A nanobody against a Bacteroidota helix-turn-helix protein

The target is a helix-turn-helix domain-containing protein from Bacteroidota: MNVELITRDDLEKFKKELFEEIRKHHPHPRRQEHEPRAWLKSFEVRKLLGISAGTLQNLRVNGTLPFKKIGGLMYYKYEDIQKLMEGGDDGE

The starting nanobody, numbered sequentially along its chain, is: QVQLQESGGGLVQPGGSLRLSCAASGLTSDHYVWSWYRQAPGKERELVATTFTARPIIQYADSVKGRFTISRDNAKNTVSLQMNSLKPEDTAVYYCNLKFFENGRLYDYWGQGTQVTVSS

The predicted pose of the binder on its target:
Amino acid sequence: MNVELITRDDLEKFKKELFEEIRKHHPHPRRQEHEPRAWLKSFEVRKLLGISAGTLQNLRVNGTLPFKKIGGLMYYKYEDIQKLMEGGDDGE
Amino acid sequence: QVQLQESGGGLVQPGGSLRLSCAASGLTSDHYVWSWYRQAPGKERELVATTFTARPIIQYADSVKGRFTISRDNAKNTVSLQMNSLKPEDTAVYYCNLKFFENGRLYDYWGQGTQVTVSS
Repeated sequence: MNVELITRDDLEKFKKELFEEIRKHHPHPRRQEHEPRAWLKSFEVRKLLGISAGTLQNLRVNGTLPFKKIGGLMYYKYEDIQKLMEGGDDGE
Repeated sequence: QVQLQESGGGLVQPGGSLRLSCAASGLTSDHYVWSWYRQAPGKERELVATTFTARPIIQYADSVKGRFTISRDNAKNTVSLQMNSLKPEDTAVYYCNLKFFENGRLYDYWGQGTQVTVSS
């Protein structure tokens, strides 16, 4: 059994990190610009990238897309989504 | 400024074929995620197909697997959707979608849409 627990402090830290990421990225207005999010849930990543749950699982398992597991849920950094799309250091 | 130009829609009989194309201009990067979406009247917009430029990832909606083929020409910044064995259920406005990062920000561009009608 995984004994990791989500505390109130973990949630507050996560919220602060999210707000800081939003403040760091000034929008460059184009047709449909989205404000950056620090962390995305699996369903958000699948929707953003247009991929299946199985494909997302493969990306996790093969190490192409880093993730953080909190309370049995998978979270993904916005920056890592960018690296995935651009073919950065981990998959060119 | 990025612009998307869709073409190839039209009226076709059931069982017929159409090829949609979408050309992008104004791109400053080679790394994109191309998608086709469609929206029928009274329904939510749904994903049809996706292809990445930087990864060997291609995804289809279950409803179109085996009938539709997404392809891209990176030199021309073009994505295409070959639609075979068309059914009345495929009737929708089809939208080209392009996603990419520039200066650390995600941009999400949509074409104006092209109508596909499958009817006898």

All the structures and binding effects we will see are computed predictions, not measurements.

1. We begin with H31K, in the binder's CDR1, where the histidine rests against target E86. Predicted affinity rises, and this variant becomes the incumbent, our best design so far. The lysine also rests on E86, without a salt bridge. Elsewhere, binder F101 reaches target I81, binder R105 forms a salt bridge with target E33, and binder R55 loses one with target D90. A positive charge may suit the acidic neighbour, but the contacts offer no single explanation.

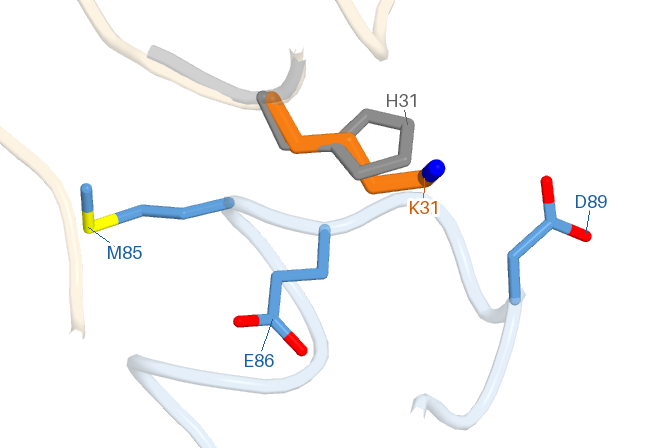
H31K near target M85, E86 and D89, with the old binder overlaid on the new pose, the old side chain gray, the new one orange and target residues blue. Dashes in these pictures mark polar contacts in a single prediction; only those that persist from model to model count as bonds in the text.

2. Next is L106N, in CDR3. The leucine lies against target H34, L48 and M85, while its backbone hydrogen-bonds to H34 and Y78. The mutation is predicted to be harmful. Asparagine makes only a hydrogen bond to Y78, and the pose shifts. A polar amide is probably a poor filling for this largely hydrophobic site.

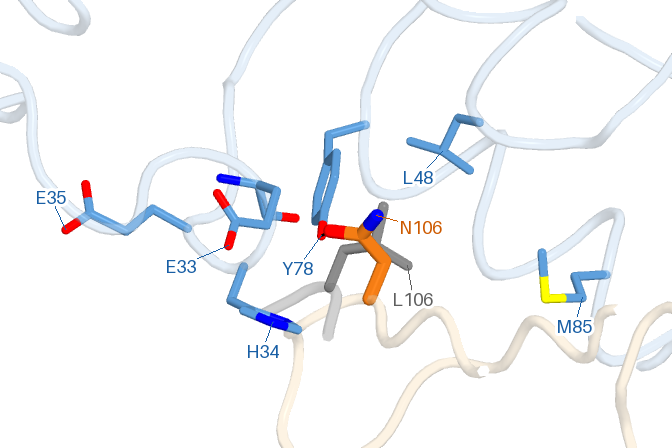
L106N among target H34, L48, Y78 and M85.

3. Consider Y107I/D108E, also in CDR3. The tyrosine touches target E33, and the aspartate leans on target Q32, pairing with it backbone to backbone. The variant comes out ahead in the prediction, and both mutations carry forward. Isoleucine touches target R31 as well as E33, while glutamate keeps the pairing and hydrogen-bonds to target H34. A beta-branched residue may suit this strand-like contact, though we cannot divide the credit.

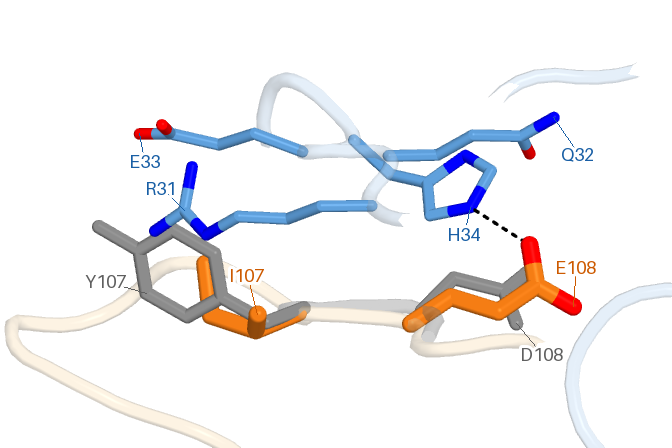
Y107I/D108E along target R31, Q32, E33 and H34.

4. E102Y replaces a CDR3 glutamate that only grazes target R31. Predicted affinity is essentially unchanged, so the incumbent stays. The tyrosine finds no lasting contact, which suggests that this position lies outside the working interface.

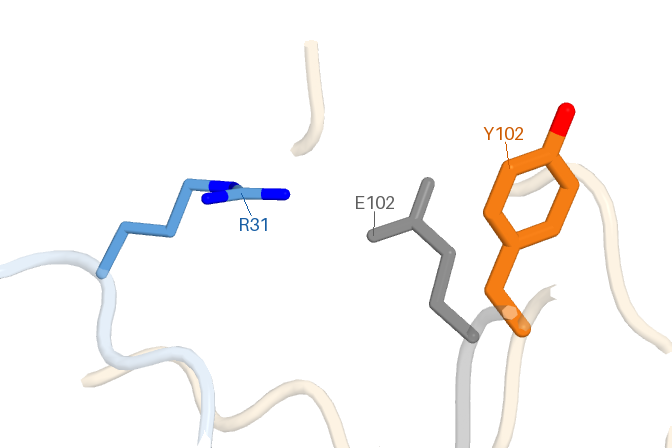
E102Y and target R31.

5. Now take K31N/E108D. The lysine touches target E86, and the glutamate bonds to target H34 and the backbone of Q32. This variant is inferior by the score. Yet aspartate keeps both bonds, and asparagine still touches E86, even adding a hydrogen bond to its backbone. The contacts do not explain the loss.

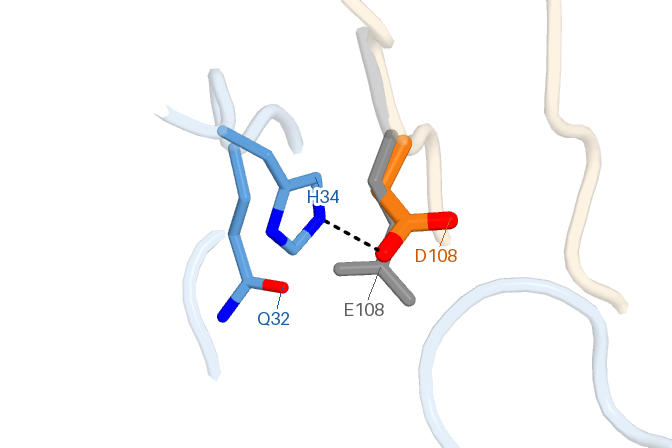
E108D beside target Q32 and H34.

6. In D30S/R105I, the CDR1 aspartate has no stable partner, while the CDR3 arginine touches target E33 and P36 and forms a salt bridge with E33. The pair is predicted to be neutral and is not kept. Serine also finds no partner, and isoleucine touches only E33. The salt bridge seems dispensable, perhaps because water competes for both charges.

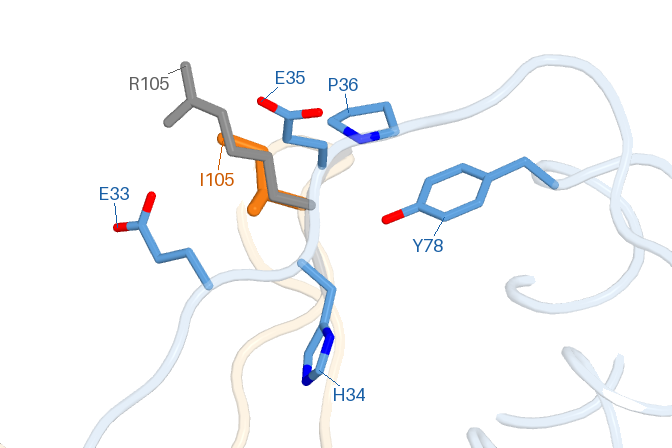
R105I near target E33 and P36.

7. R105T/E108A changes that same arginine, together with the glutamate that bonds to target Q32 and H34. The prediction is about level, leaving the incumbent in place. Threonine merely brushes the target. Alanine loses the H34 bond but retains the backbone pairing, and binder W110 gains a hydrogen bond to target Q32. At position 108, the backbone probably matters more than the side chain.

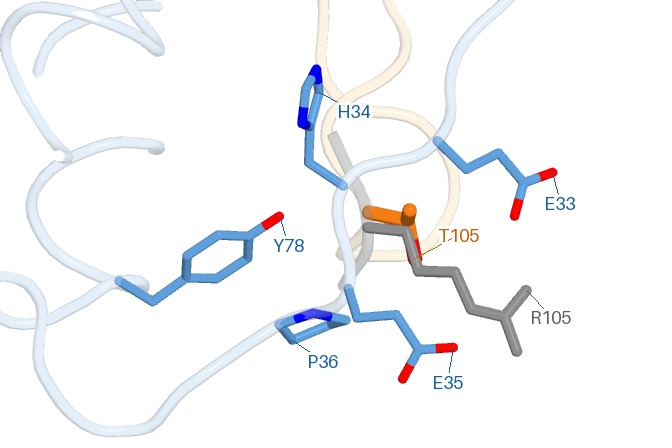
R105T near target E33, H34, P36 and Y78.

8. We move to CDR2 with T50S/F52R. The threonine sits against target G50 and hydrogen-bonds to its backbone, and the phenylalanine nestles among target L49, I51, L84 and M85. Predicted affinity falls sharply. No reliable pose emerges, so we cannot read new contacts. Forcing a charge into that hydrophobic cluster is the likely problem, although the threonine's lost methyl group could contribute.

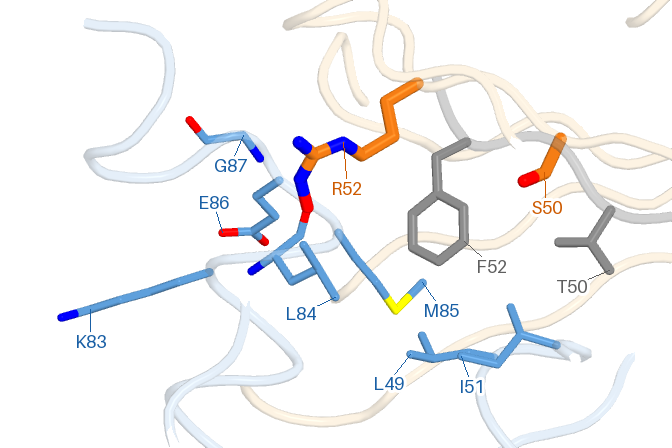
T50S/F52R with target L49, I51, L84 and M85.

9. R55K/R105G replaces two arginines. In CDR2, R55 hydrogen-bonds to the backbone of target K83 and L84 and lies along L84 and G87, while R105 touches target E33 and P36. The variant comes out behind in the prediction. Lysine keeps the packing but loses both hydrogen bonds, and glycine scarcely meets the target. Since position 105 has tolerated other changes, I suspect the lysine: arginine's forked tip is better at reaching several carbonyls at a helix end. Glycine could also loosen CDR3.

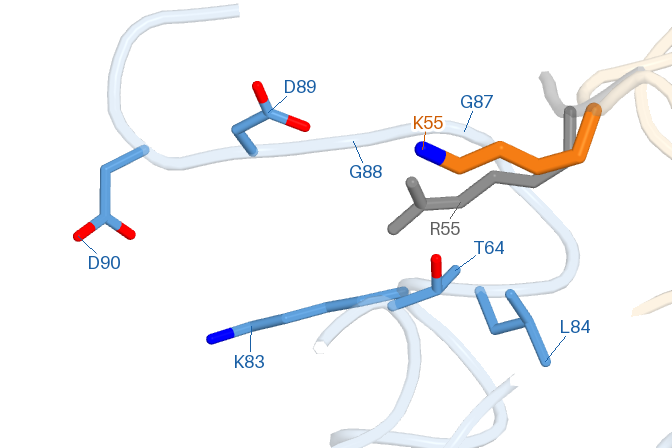
R55K near target K83, L84 and G87.

10. Y109I alters a CDR3 tyrosine that lies against target R31 and hydrogen-bonds to it. The mutation is predicted to be harmless, with no gain to carry forward. Isoleucine retains the packing without the bond, and binder R105 loses its salt bridge. Simple contact with R31 appears sufficient.

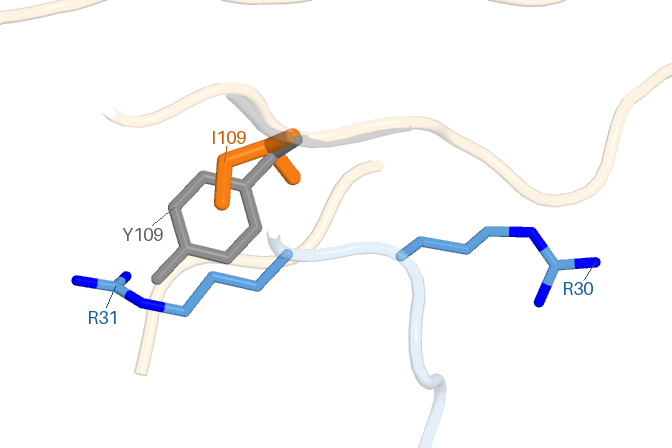
Y109I beside target R30 and R31, with the old binder overlaid on the new pose.

11. R55I/F101Y changes the arginine bonded to the backbone of target K83 and L84, and a CDR3 phenylalanine resting on target Y78, Q82 and M85. The combination is predicted to be deleterious. Tyrosine keeps the same partners. Isoleucine touches L84 and G87 but cannot make the hydrogen bonds, and binder F52 loses contact with M85. Those missing bonds are again a plausible cause, though the added hydroxyl is not tested alone.

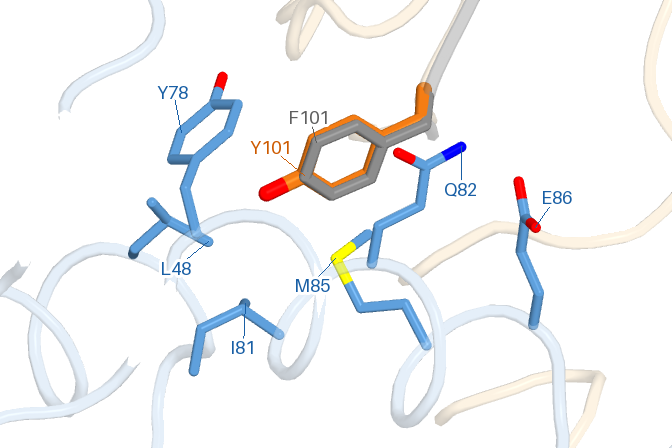
F101Y against target Y78, Q82 and M85.

12. G104H adds a side chain in CDR3, where glycine just skims target P36, Y78 and Q82. Predicted affinity holds steady, and the incumbent remains. Histidine hydrogen-bonds to Q82, but such a bond at the rim may only replace one with water.

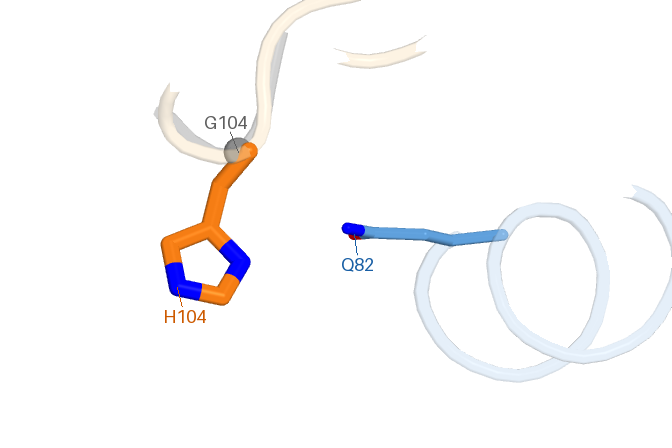
G104H beside target Q82.

13. With Y32R/F101G, we change a CDR1 tyrosine that hardly meets target M85, and the phenylalanine covering target Y78, Q82 and M85. The variant comes out far behind in the prediction. Arginine is as marginal a contact as the tyrosine, while glycine only grazes Q82 and M85. Leaving this patch without a side chain probably costs the most, although either mutation might also disturb its loop.

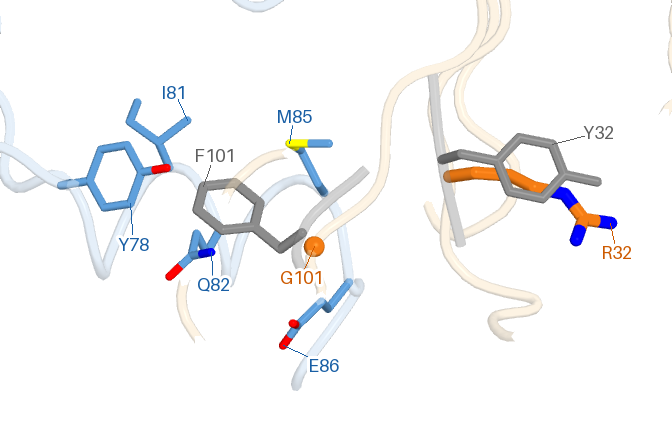
Y32R/F101G near target Y78, Q82, M85 and E86.

14. K31Y/Y32M changes neighbours in CDR1: the lysine on target E86 and the tyrosine at the fringe of target M85. The pair is predicted to be neutral and is left behind. The new tyrosine touches E86, and methionine has no persistent contact. So position 31 apparently does not require a positive charge.

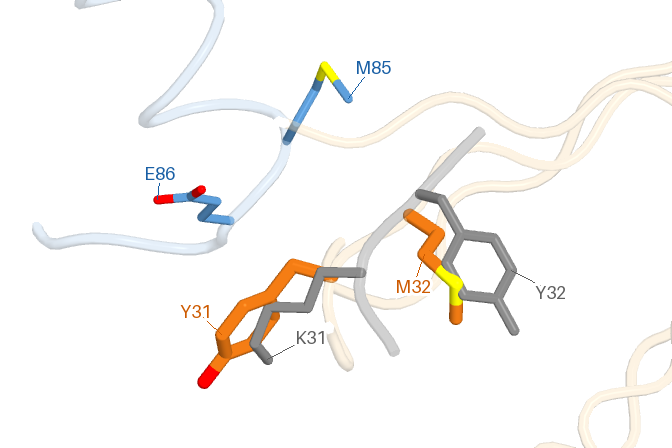
K31Y/Y32M near target M85 and E86.

15. F52Y/I107W enlarges the phenylalanine among target L49, I51, L84 and M85, and the isoleucine on target R31 and E33. Predicted affinity falls. Tyrosine hydrogen-bonds to the backbone of L49 but gives up I51 and L84. Tryptophan keeps both partners, though binder Y109 loses its bond to R31. The hydroxyl may pull the ring out of its hydrophobic seat, but the bulky tryptophan could share the blame.

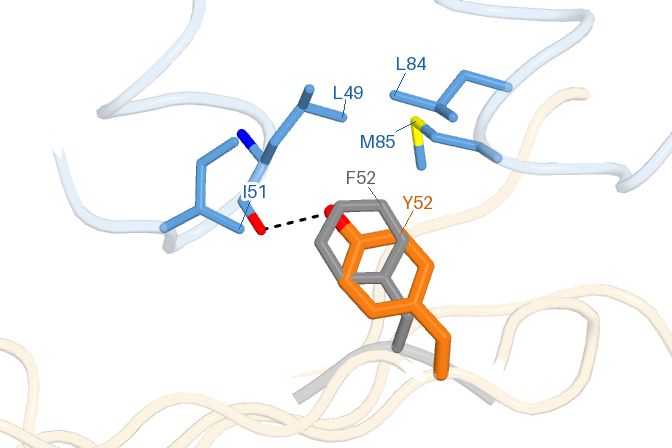
F52Y among target L49, I51, L84 and M85.

16. R105I/I107L replaces the arginine on target E33 and P36, and the isoleucine on target R31 and E33. By the score it is neither superior nor inferior, so we keep the incumbent. Both new residues touch only E33, and binder E108 settles against target H34. This stretch seems to accept different aliphatic side chains.

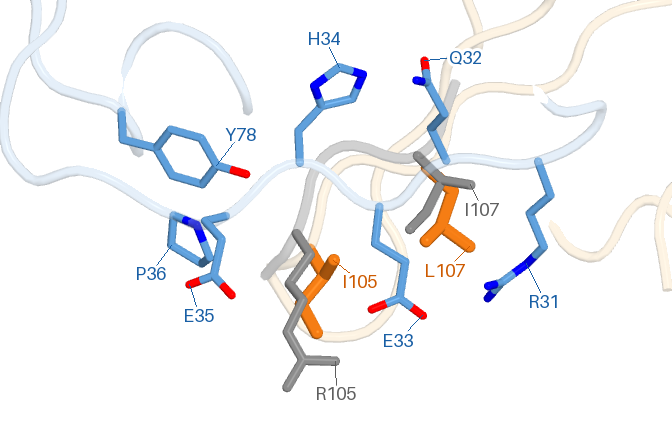
R105I/I107L along target R31, E33, H34 and P36.

17. Now consider Q59S/R105I. The CDR2 glutamine touches target I51 and S52 and bonds to the backbone of S52, while the arginine has its salt bridge to target E33. The pair is predicted to be beneficial and becomes the incumbent. Serine keeps the backbone bond, adds hydrogen bonds to target S52 and T55, and lies against I51 and T55. Isoleucine touches E33. Binder L47 also reaches target I51, and binder I57 reaches target L84. R105I has appeared in two neutral pairs, so the small serine may be letting the surfaces close, though it is never tested alone.

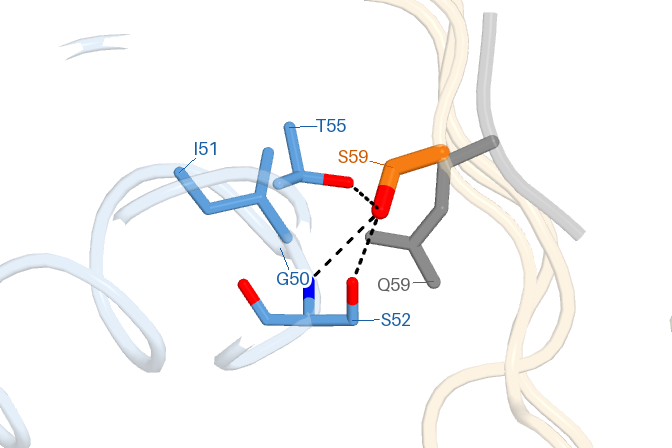
Q59S beside target G50, I51, S52 and T55.

18. K31H/R55V changes the lysine on target E86 and the arginine bonded to the backbone of target K83 and L84. It is predicted to be severely harmful. The pose shifts, leaving histidine on target G50 and valine hardly reaching target L48. The binder's framework residues R45 and W110 lose contacts with target H28. Removing the arginine's anchor probably contributes, as may undoing the earlier gain at position 31.

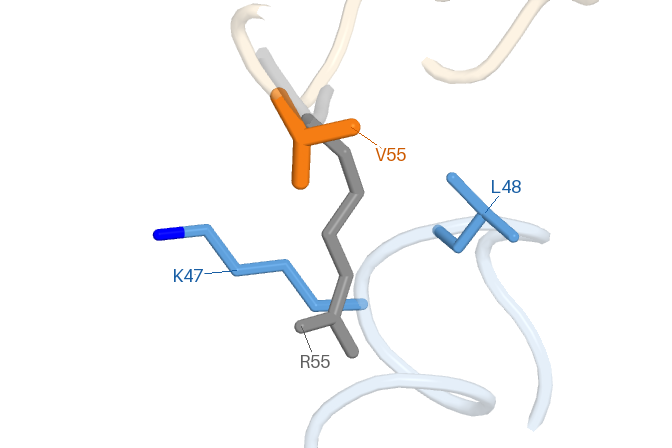
R55V near target K47 and L48, with the old binder overlaid on the new pose.

19. A54R/F101N replaces a CDR2 alanine touching target E86 and the phenylalanine on target Y78, Q82 and M85. Predicted affinity stays about the same, and the incumbent stands. Arginine rests on E86. Asparagine trades the contacts with Y78 and M85 for hydrogen bonds to Q82 and E86, and the backbone of binder G104 also bonds to Q82. Polar contacts may thus compensate for the ring, possibly with help from the new arginine.

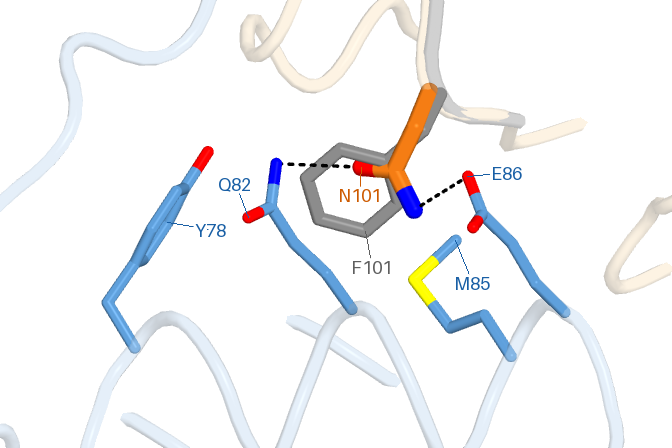
F101N near target Y78, Q82, M85 and E86.

The best design is variant 17, which carries H31K/Q59S/R105I/Y107I/D108E. It comes out far ahead of the start in the prediction, with a confidently modelled interface. Its sequence is: QVQLQESGGGLVQPGGSLRLSCAASGLTSDKYVWSWYRQAPGKERELVATTFTARPIISYADSVKGRFTISRDNAKNTVSLQMNSLKPEDTAVYYCNLKFFENGILIEYWGQGTQVTVSS

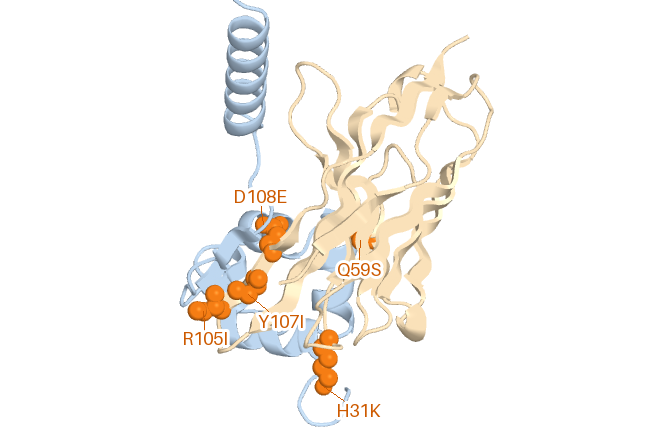
The final complex, with the target pale blue, the binder pale orange and side chains that differ from the start as orange spheres.

So what does this target want? The predictions favor hydrophobic side chains at two central binder positions: phenylalanine at 52, against target L49, I51, L84 and M85, and leucine at 106, against target H34, L48 and M85. They favor arginine at 55, bonding to the backbone of target K83 and L84, and a small hydroxyl at 59, facing target S52 and T55. Binder position 101 appears to need a side chain that engages the patch around target Q82, either a phenylalanine ring or, alongside A54R, an asparagine.

Along target R30 to H34, the predictions favor backbone pairing by binder residues 106, 108 and 110, with an aliphatic residue at 107. Lysine at binder position 31 is preferred to histidine, while positions 30, 102, 104, 105 and 109 look tolerant.

The predictions argue against polar or charged groups at 52 and 106, replacing the arginine at 55, and glycine at 101, although most of that evidence comes from paired mutations. An extra hydrogen bond at the rim is not, by itself, a reason to expect tighter binding.